An N-acetyltransferase from Halobacteria offers a binder a chemically mixed site. Its loops combine glycines, alanines and exposed backbone with an aromatic ring and a few charges, so a partner has to cover nonpolar surface without stranding the polar groups beside it.

Target sequence: MDDSRFAILEGVDVGDDCTIHDQVNLYKCRIGQGTKIDAFVYVESDVSIGTNCTIRASTFIPTGVTIGDRVFVGPNVTFTNDRYPSASDEWELEETHIEDDVGIGAGAVVLPGVRIGSGATVGAGAVVTDDVPAAATVAGNPATVIDGHPPTDNGNGHSGTNESEPG

Starting design, an 80-residue minibinder: MTTREFLREVIKVMSKEQRQELLDAIDAGDDDEVRDEMMEAYLTYAAENGANQEGRKMMMAFIKELKEATKAMLRELIAQ

Predicted structure:
Amino acid sequence: MDDSRFAILEGVDVGDDCTIHDQVNLYKCRIGQGTKIDAFVYVESDVSIGTNCTIRASTFIPTGVTIGDRVFVGPNVTFTNDRYPSASDEWELEETHIEDDVGIGAGAVVLPGVRIGSGATVGAGAVVTDDVPAAATVAGNPATVIDGHPPTDNGNGHSGTNESEPG
Amino acid sequence: MTTREFLREVIKVMSKEQRQELLDAIDAGDDDEVRDEMMEAYLTYAAENGANQEGRKMMMAFIKELKEATKAMLRELIAQ
Repeated sequence: MDDSRFAILEGVDVGDDCTIHDQVNLYKCRIGQGTKIDAFVYVESDVSIGTNCTIRASTFIPTGVTIGDRVFVGPNVTFTNDRYPSASDEWELEETHIEDDVGIGAGAVVLPGVRIGSGATVGAGAVVTDDVPAAATVAGNPATVIDGHPPTDNGNGHSGTNESEPG
Repeated sequence: MTTREFLREVIKVMSKEQRQELLDAIDAGDDDEVRDEMMEAYLTYAAENGANQEGRKMMMAFIKELKEATKAMLRELIAQ
């Protein structure tokens, strides 16, 4: 008698050396080499997840999301793909791109149509409503850039770069 | 900030239950789980305190190669 394991993989392209735990639901998506998918992860069609990623338990990744390489997605993260949901059948897909080397903390929500730049850090519980610059750290709801200082909203991100503060 | 000082701050954001889970993973030799739990703690730390790119890179390098000295340091910090 074979062990009873509930994992749904339908039409999934899985690269070498992946670890896919039981209790997942993966549908018509692509999982790159070396990626780990923990239990209770739900991935919809046309999602691409790159190499050497970790997707922690209970995270939802809907159609329209592309995840690069070496991305860490914490538990209970929700990506969404319809910014203006309604009861009607009509909705528009807004694509979301998570670039390489991003870390997304537990319980974060990522709204549709954003790009999270390479190496960015999304703090646990953040609600990402707009693009995150590469290498930035964001937190809060709505998420804003933080570096241990109050966020700047002028768009160039250079406030305080000339300060000679010791750590 | 030293690596030890940084890790102490990261561990401070973990609940008692999370610290026990980390210790259990260390004791079981489950390095992948140790990495994942430390990364989760770091991302909680970043949400509360902010972190620059150097802090993230240091955390990633630290957990990528979990030496016995690293695990011993984590055990000590958890016990505080």

Every structure and outcome here is computed, and none is measured.

The binder initially engages mainly through helix 3. Its E33, D36 and E40 form salt bridges with target R56, and D36 also pairs with target K36. Binder M39 and L43 rest against target F72, with L43 extending over G103, I104 and G105. Each design is made from the best so far, the incumbent, and compared with it.

## Design 1

E33Y, M39L and Y42H together are predicted to be severely damaging. The model cannot place this binder reliably, so its contacts are unknown. The helix 3 edits remove a charge that paired with target R56 and reshape a side chain lying on target F72, but their effects cannot be separated.

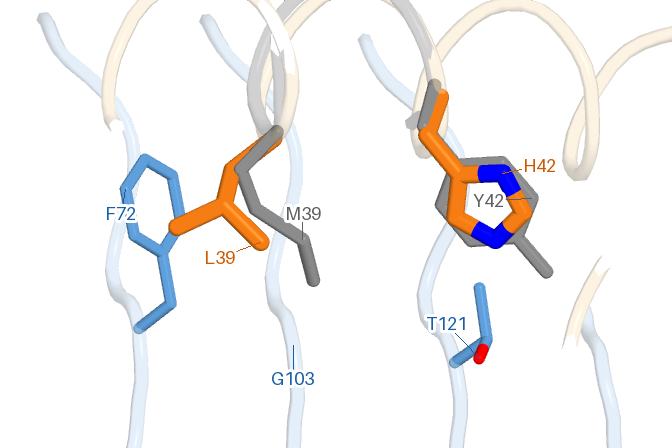
M39L and Y42H, overlaid on the earlier pose near target F72, G103 and T121, with old side chains gray, new ones orange and target residues blue. Only one of the repeated predictions is pictured each time, with dashes for its possible hydrogen bonds; a bond that most other predictions lack is treated as absent in the text.

## Design 2

With D32S and M38A, the binder ranks lower. On helix 3, S32 hydrogen-bonds to target K36, which the aspartate only grazed, while position 38 has no lasting target contact in either form. These contacts do not explain the decline.

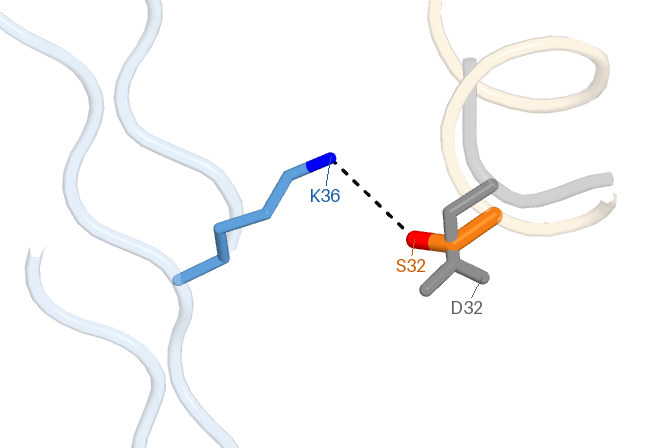
D32S beside target K36.

## Design 3

Pairing M38A with F62Y also underperforms in silico. Neither position holds onto the target, but binder Q53 loses its hydrogen bond to the backbone of target A135, suggesting an indirect effect.

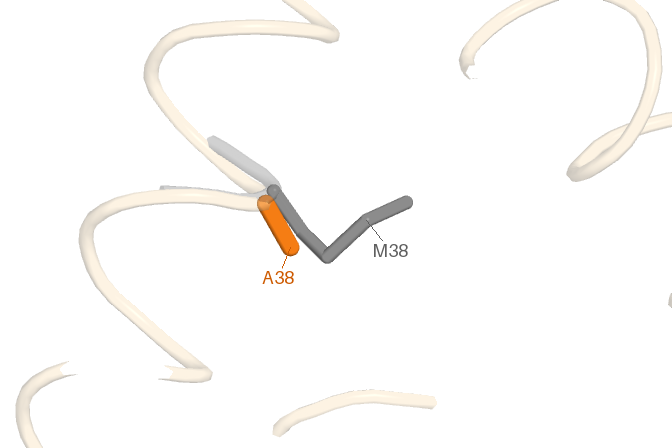
M38A, with no target residue near enough to draw.

## Design 4

F62Y alone is inferior by the score. The added hydroxyl on helix 4 finds no target partner, and binder Q53 again releases target A135. This edit is therefore enough to cause that loss, perhaps by altering how the helix sits.

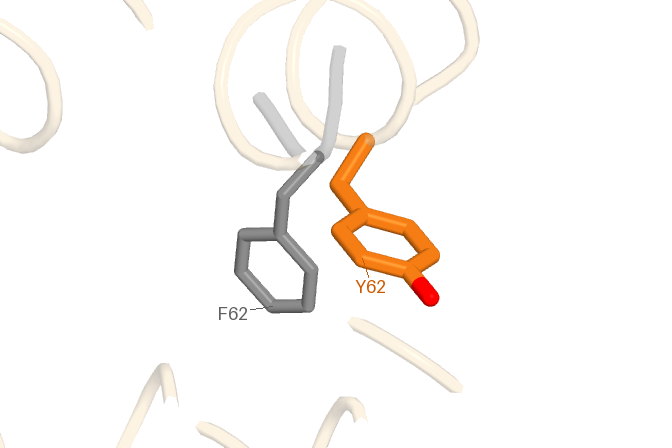
F62Y, with no target residue within drawing range.

## Design 5

T44F with A51T is predicted to be tolerated, ranking about level with the incumbent, which stays. F44 leans on target A124, and T51 in the following loop trades a backbone hydrogen bond to target T137 for packing. Binder Q53 loses its bond to target A135, so gains and losses may cancel.

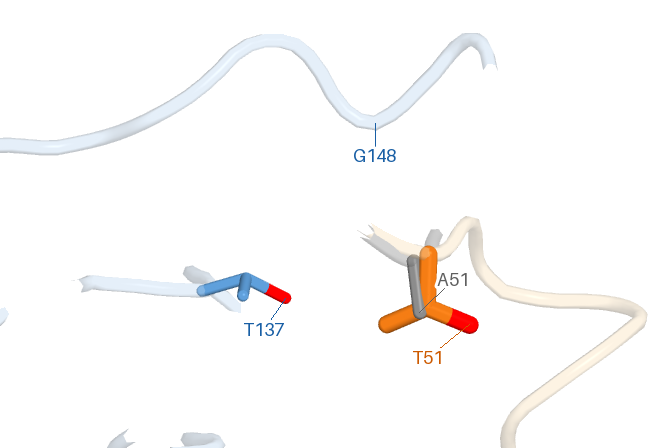
A51T near target T137 and G148.

## Design 6

D32S combined with R56F outperforms the starting design in silico, and the pair becomes the incumbent. S32 hydrogen-bonds to target K36. On helix 4, binder R56 had bonded to target T121 and the D101 backbone, whereas F56 makes no lasting contact.

The binder repositions, bringing its A51 against target T121 and T137 and moving its D36 away from the like charge of target D38, although Q53 loses its bond to target A135. Relieved repulsion may help, but neither edit can take sole credit.

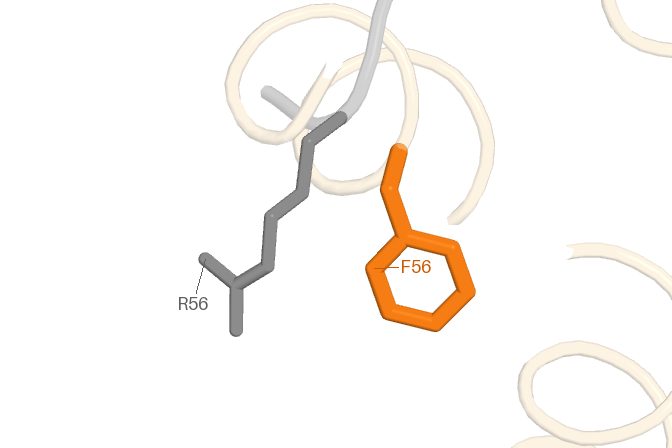
R56F, with the old binder overlaid on the new pose and no target residue near enough to draw.

## Design 7

E37W, M39F and N52I make the binder much less likely to bind, by the model. W37 only skims target R56, as the glutamate did. F39 reaches target G103 as well as F72, and loop residue 52 moves from target P151 to G148 and P150. The binder settles differently, and its A51 leaves target T121. Added hydrophobic bulk brings no net benefit here.

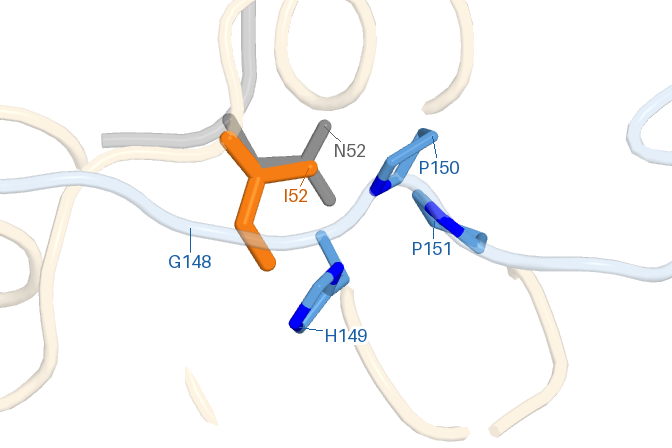
N52I near target G148, H149, P150 and P151, with the old binder overlaid on the new pose.

## Design 8

Y42F on its own ranks far lower. The helix 3 tyrosine had no stable target contact, and the phenylalanine merely brushes target T121. The binder moves, exchanging A51's packing for a backbone bond to target T137 and losing Q53's bond to target G119. Binder D36 also nears target D38 again. The rearrangement may cost more than any local change.

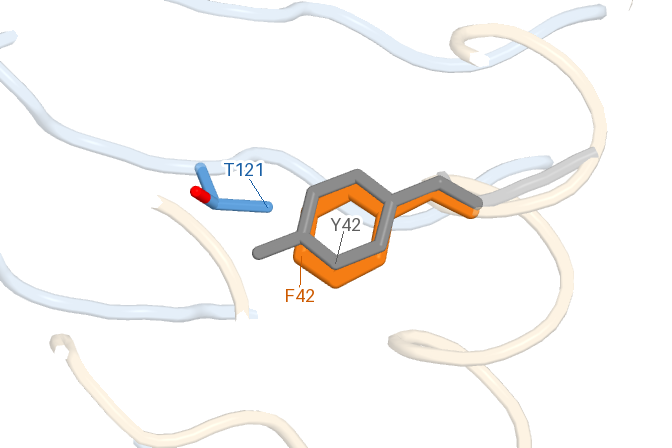
Y42F beside target T121.

## Design 9

The combination of S32G, A46Q and A51V underperforms badly in silico. On helix 3, Q46 gains a hydrogen bond to target T121, but G32 cannot keep the serine's bond to target K36. V51 loses the alanine's close fit against target T121 and T137, and binder Q53 releases target G119. Larger residues may crowd this corner.

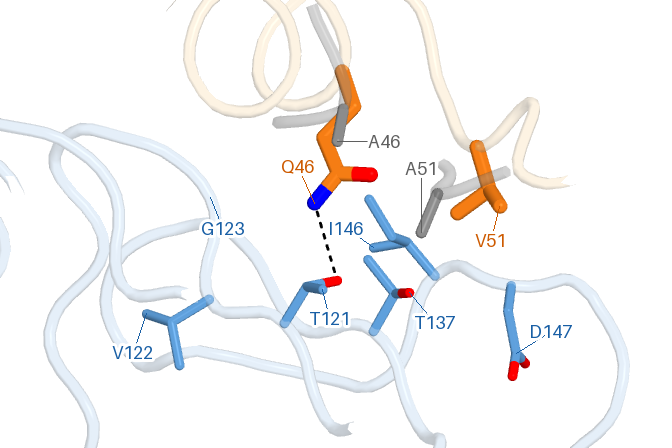
A51V and A46Q among target T121, V122, G123, T137, I146 and D147.

## Design 10

D36W, A47R and A51T are predicted to be highly damaging as a set. No dependable complex emerges. Binder D36 had paired with target K36 and R56, which tryptophan cannot do through a salt bridge, and A47 had lain against target G123, where arginine may not fit. Either could contribute.

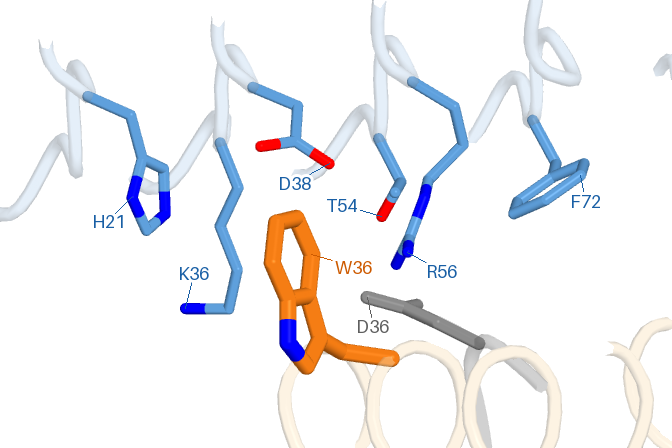
D36W among target H21, K36, D38, T54, R56 and F72.

## Design 11

Y42F, F62Y and L66N together are predicted to be advantageous, and all three are carried forward. The binder reorients so that F42 lies against target T121 and T3, on helix 1, hydrogen-bonds to target D153. Binder A51 exchanges its packing for a backbone bond to target T137.

Neither Y62 nor loop residue N66 holds the target. Y42F and F62Y each lost ground alone, so the gain may come from L66N or from the combination; L66N is never tested separately.

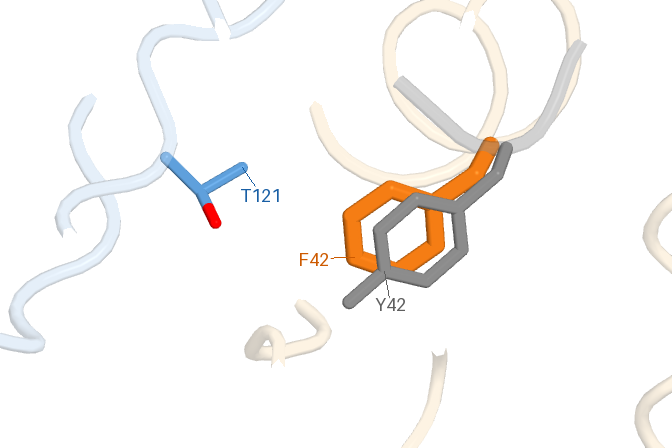
Y42F next to target T121.

## Design 12

M38A now ranks higher and joins the incumbent. Position 38 still has no lasting target contact, but its neighbor E37 gains a salt bridge to target R56. Trimming the methionine may let helix 3 settle differently. The same edit appeared in two losing pairs, so its value may depend on the surrounding sequence.

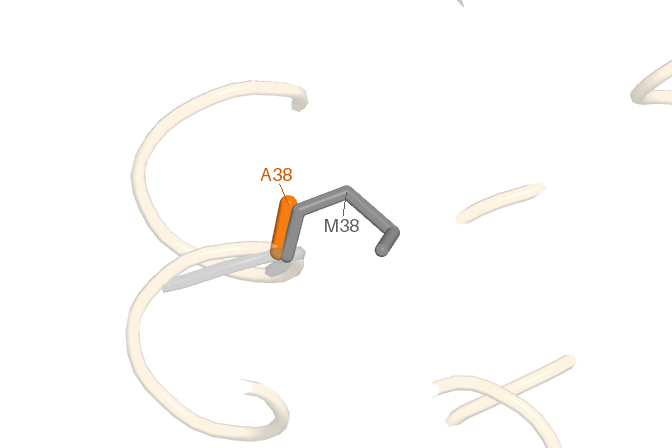
M38A, with no target residue close enough to show.

## Design 13

T3V with E37V is less likely to bind, by the model. V3 keeps the threonine's contact with target P151 but lacks a hydroxyl for target D153. V37 gives up the salt bridge to target R56, and binder E33 loses its own too. Polar links thus disappear in two separate patches.

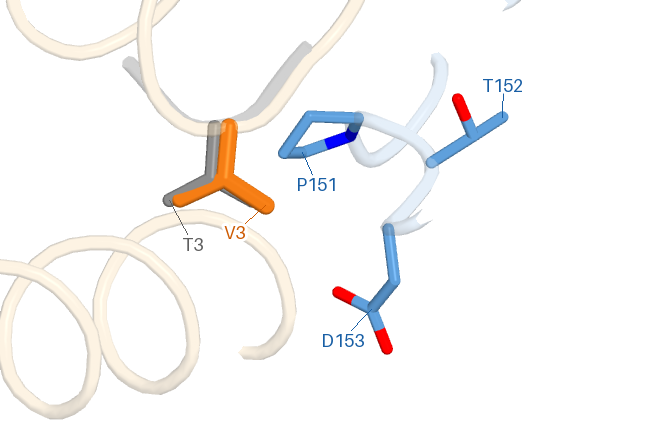
T3V near target P151, T152 and D153.

## Design 14

The edits D36N, F42M and L43H give a design far inferior by the score. Its placement is too uncertain to yield contacts. The edits neutralize a partner of target K36, remove the ring on target T121, and put a polar histidine where leucine covered target F72 and G103 to G105. Each is a plausible cost.

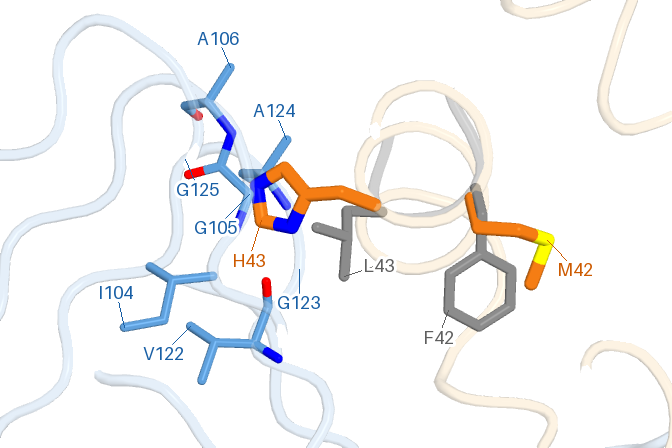
L43H and F42M, overlaid on the earlier pose near target I104 to A106 and V122 to G125.

## Design 15

T3N, A51S and N52S underperform in silico. N3 loses the bond to target D153 and most of the contact with P151. S51 preserves the backbone bond to target T137, but S52 leaves target G148. Binder Q53 and E54 also release target G119 and P150 respectively, suggesting a general loosening.

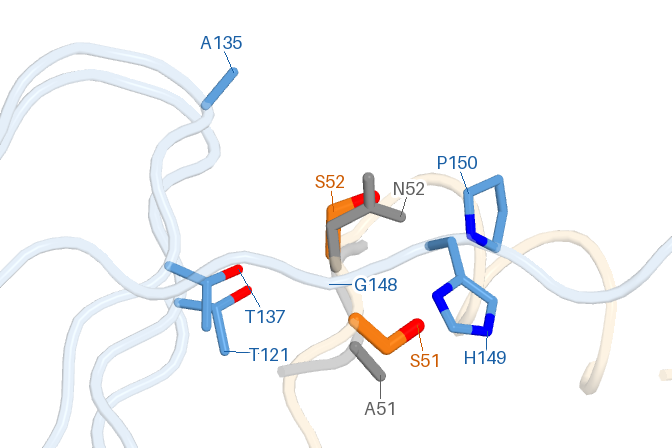
A51S and N52S near target T121, A135, T137 and G148 to P150.

## Design 16

M39R is predicted to be damaging. Arginine still lies against target F72, but binder E33 loses its salt bridge to target R56, and Q53 its bond to target A120. A positive charge may disturb the acidic face of helix 3.

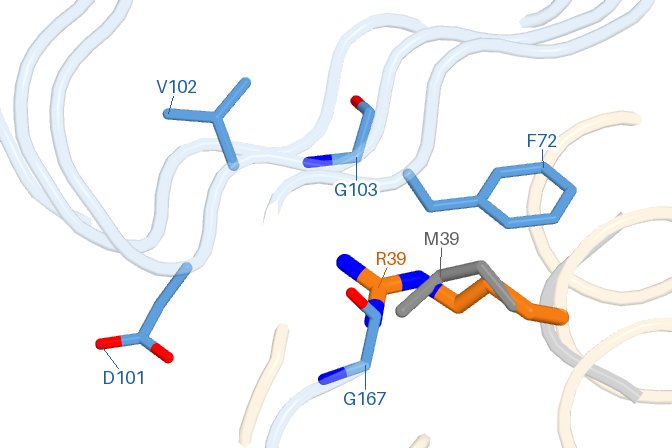
M39R near target F72, D101, V102, G103 and G167.

## Design 17

A46G ranks lower. The alanine only lightly touched target T121 and I146; with glycine, binder L43 replaces F42 against target T121. Losing the methyl group may disturb local packing or weaken the helix.

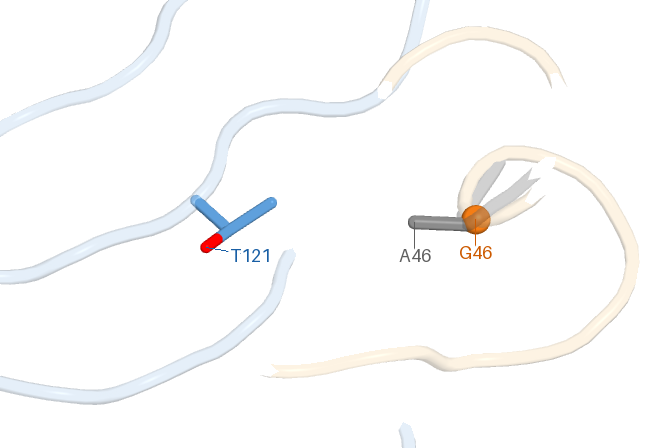
A46G beside target T121.

## Design 18

Q53T leaves the binder far less likely to bind, by the model. At the start of helix 4, glutamine hydrogen-bonded to the backbone of target D101, G119 and A120. Threonine keeps none of these bonds, probably because it is too short, and binder N52 also leaves target G148.

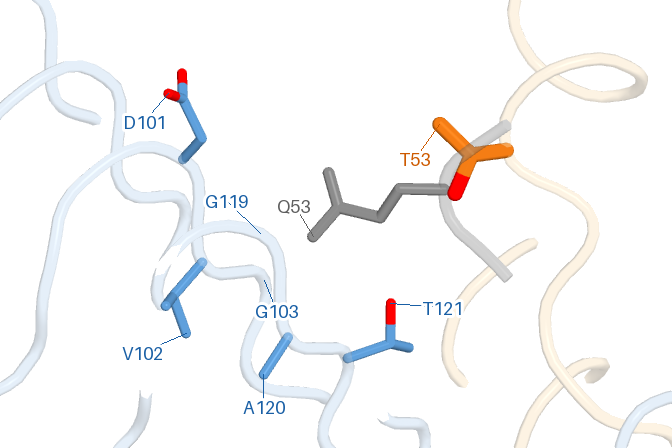
Q53T near target D101 to G103 and G119 to T121.

## What the target wants

The best overall is design 12, carrying D32S, M38A, Y42F, R56F, F62Y and L66N. It ranks far above the start, with a confidently predicted interface.

Final sequence: MTTREFLREVIKVMSKEQRQELLDAIDAGDDSEVRDEAMEAFLTYAAENGANQEGFKMMMAYIKENKEATKAMLRELIAQ

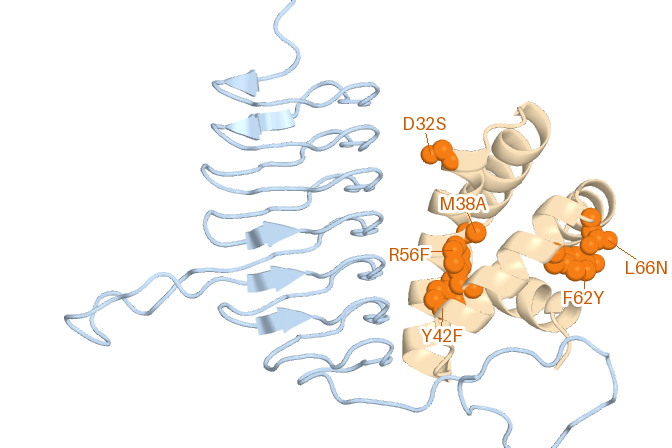
The final complex, with the target pale blue, the binder pale orange and side chains that differ from the start shown as orange spheres.

The predictions favor an acidic helix face, with binder E33, D36, E37 and E40 facing target K36 and R56, and S32 adding a hydrogen bond. Beside it they favor uncharged, hydrophobic side chains: M39 and L43 on target F72 and the adjoining loop, and F42 on target T121, though F42 is favored only in company with other edits. Alanines at binder positions 46, 47 and 51 suit the close approach to the target's loops, although threonine at 51 is tolerated in one pairing.

Binder Q53 has the clearest single-edit support, its long amide reaching exposed target backbone. Binder T3 adds a hydroxyl for target D153 while resting against P151.

The predictions argue against shortening Q53, placing arginine at 39 or glycine at 46, and, on evidence from combined edits only, stripping the acids or making position 43 polar. Edits away from the interface can also move the binder, so each needs judging in the sequence that will carry it.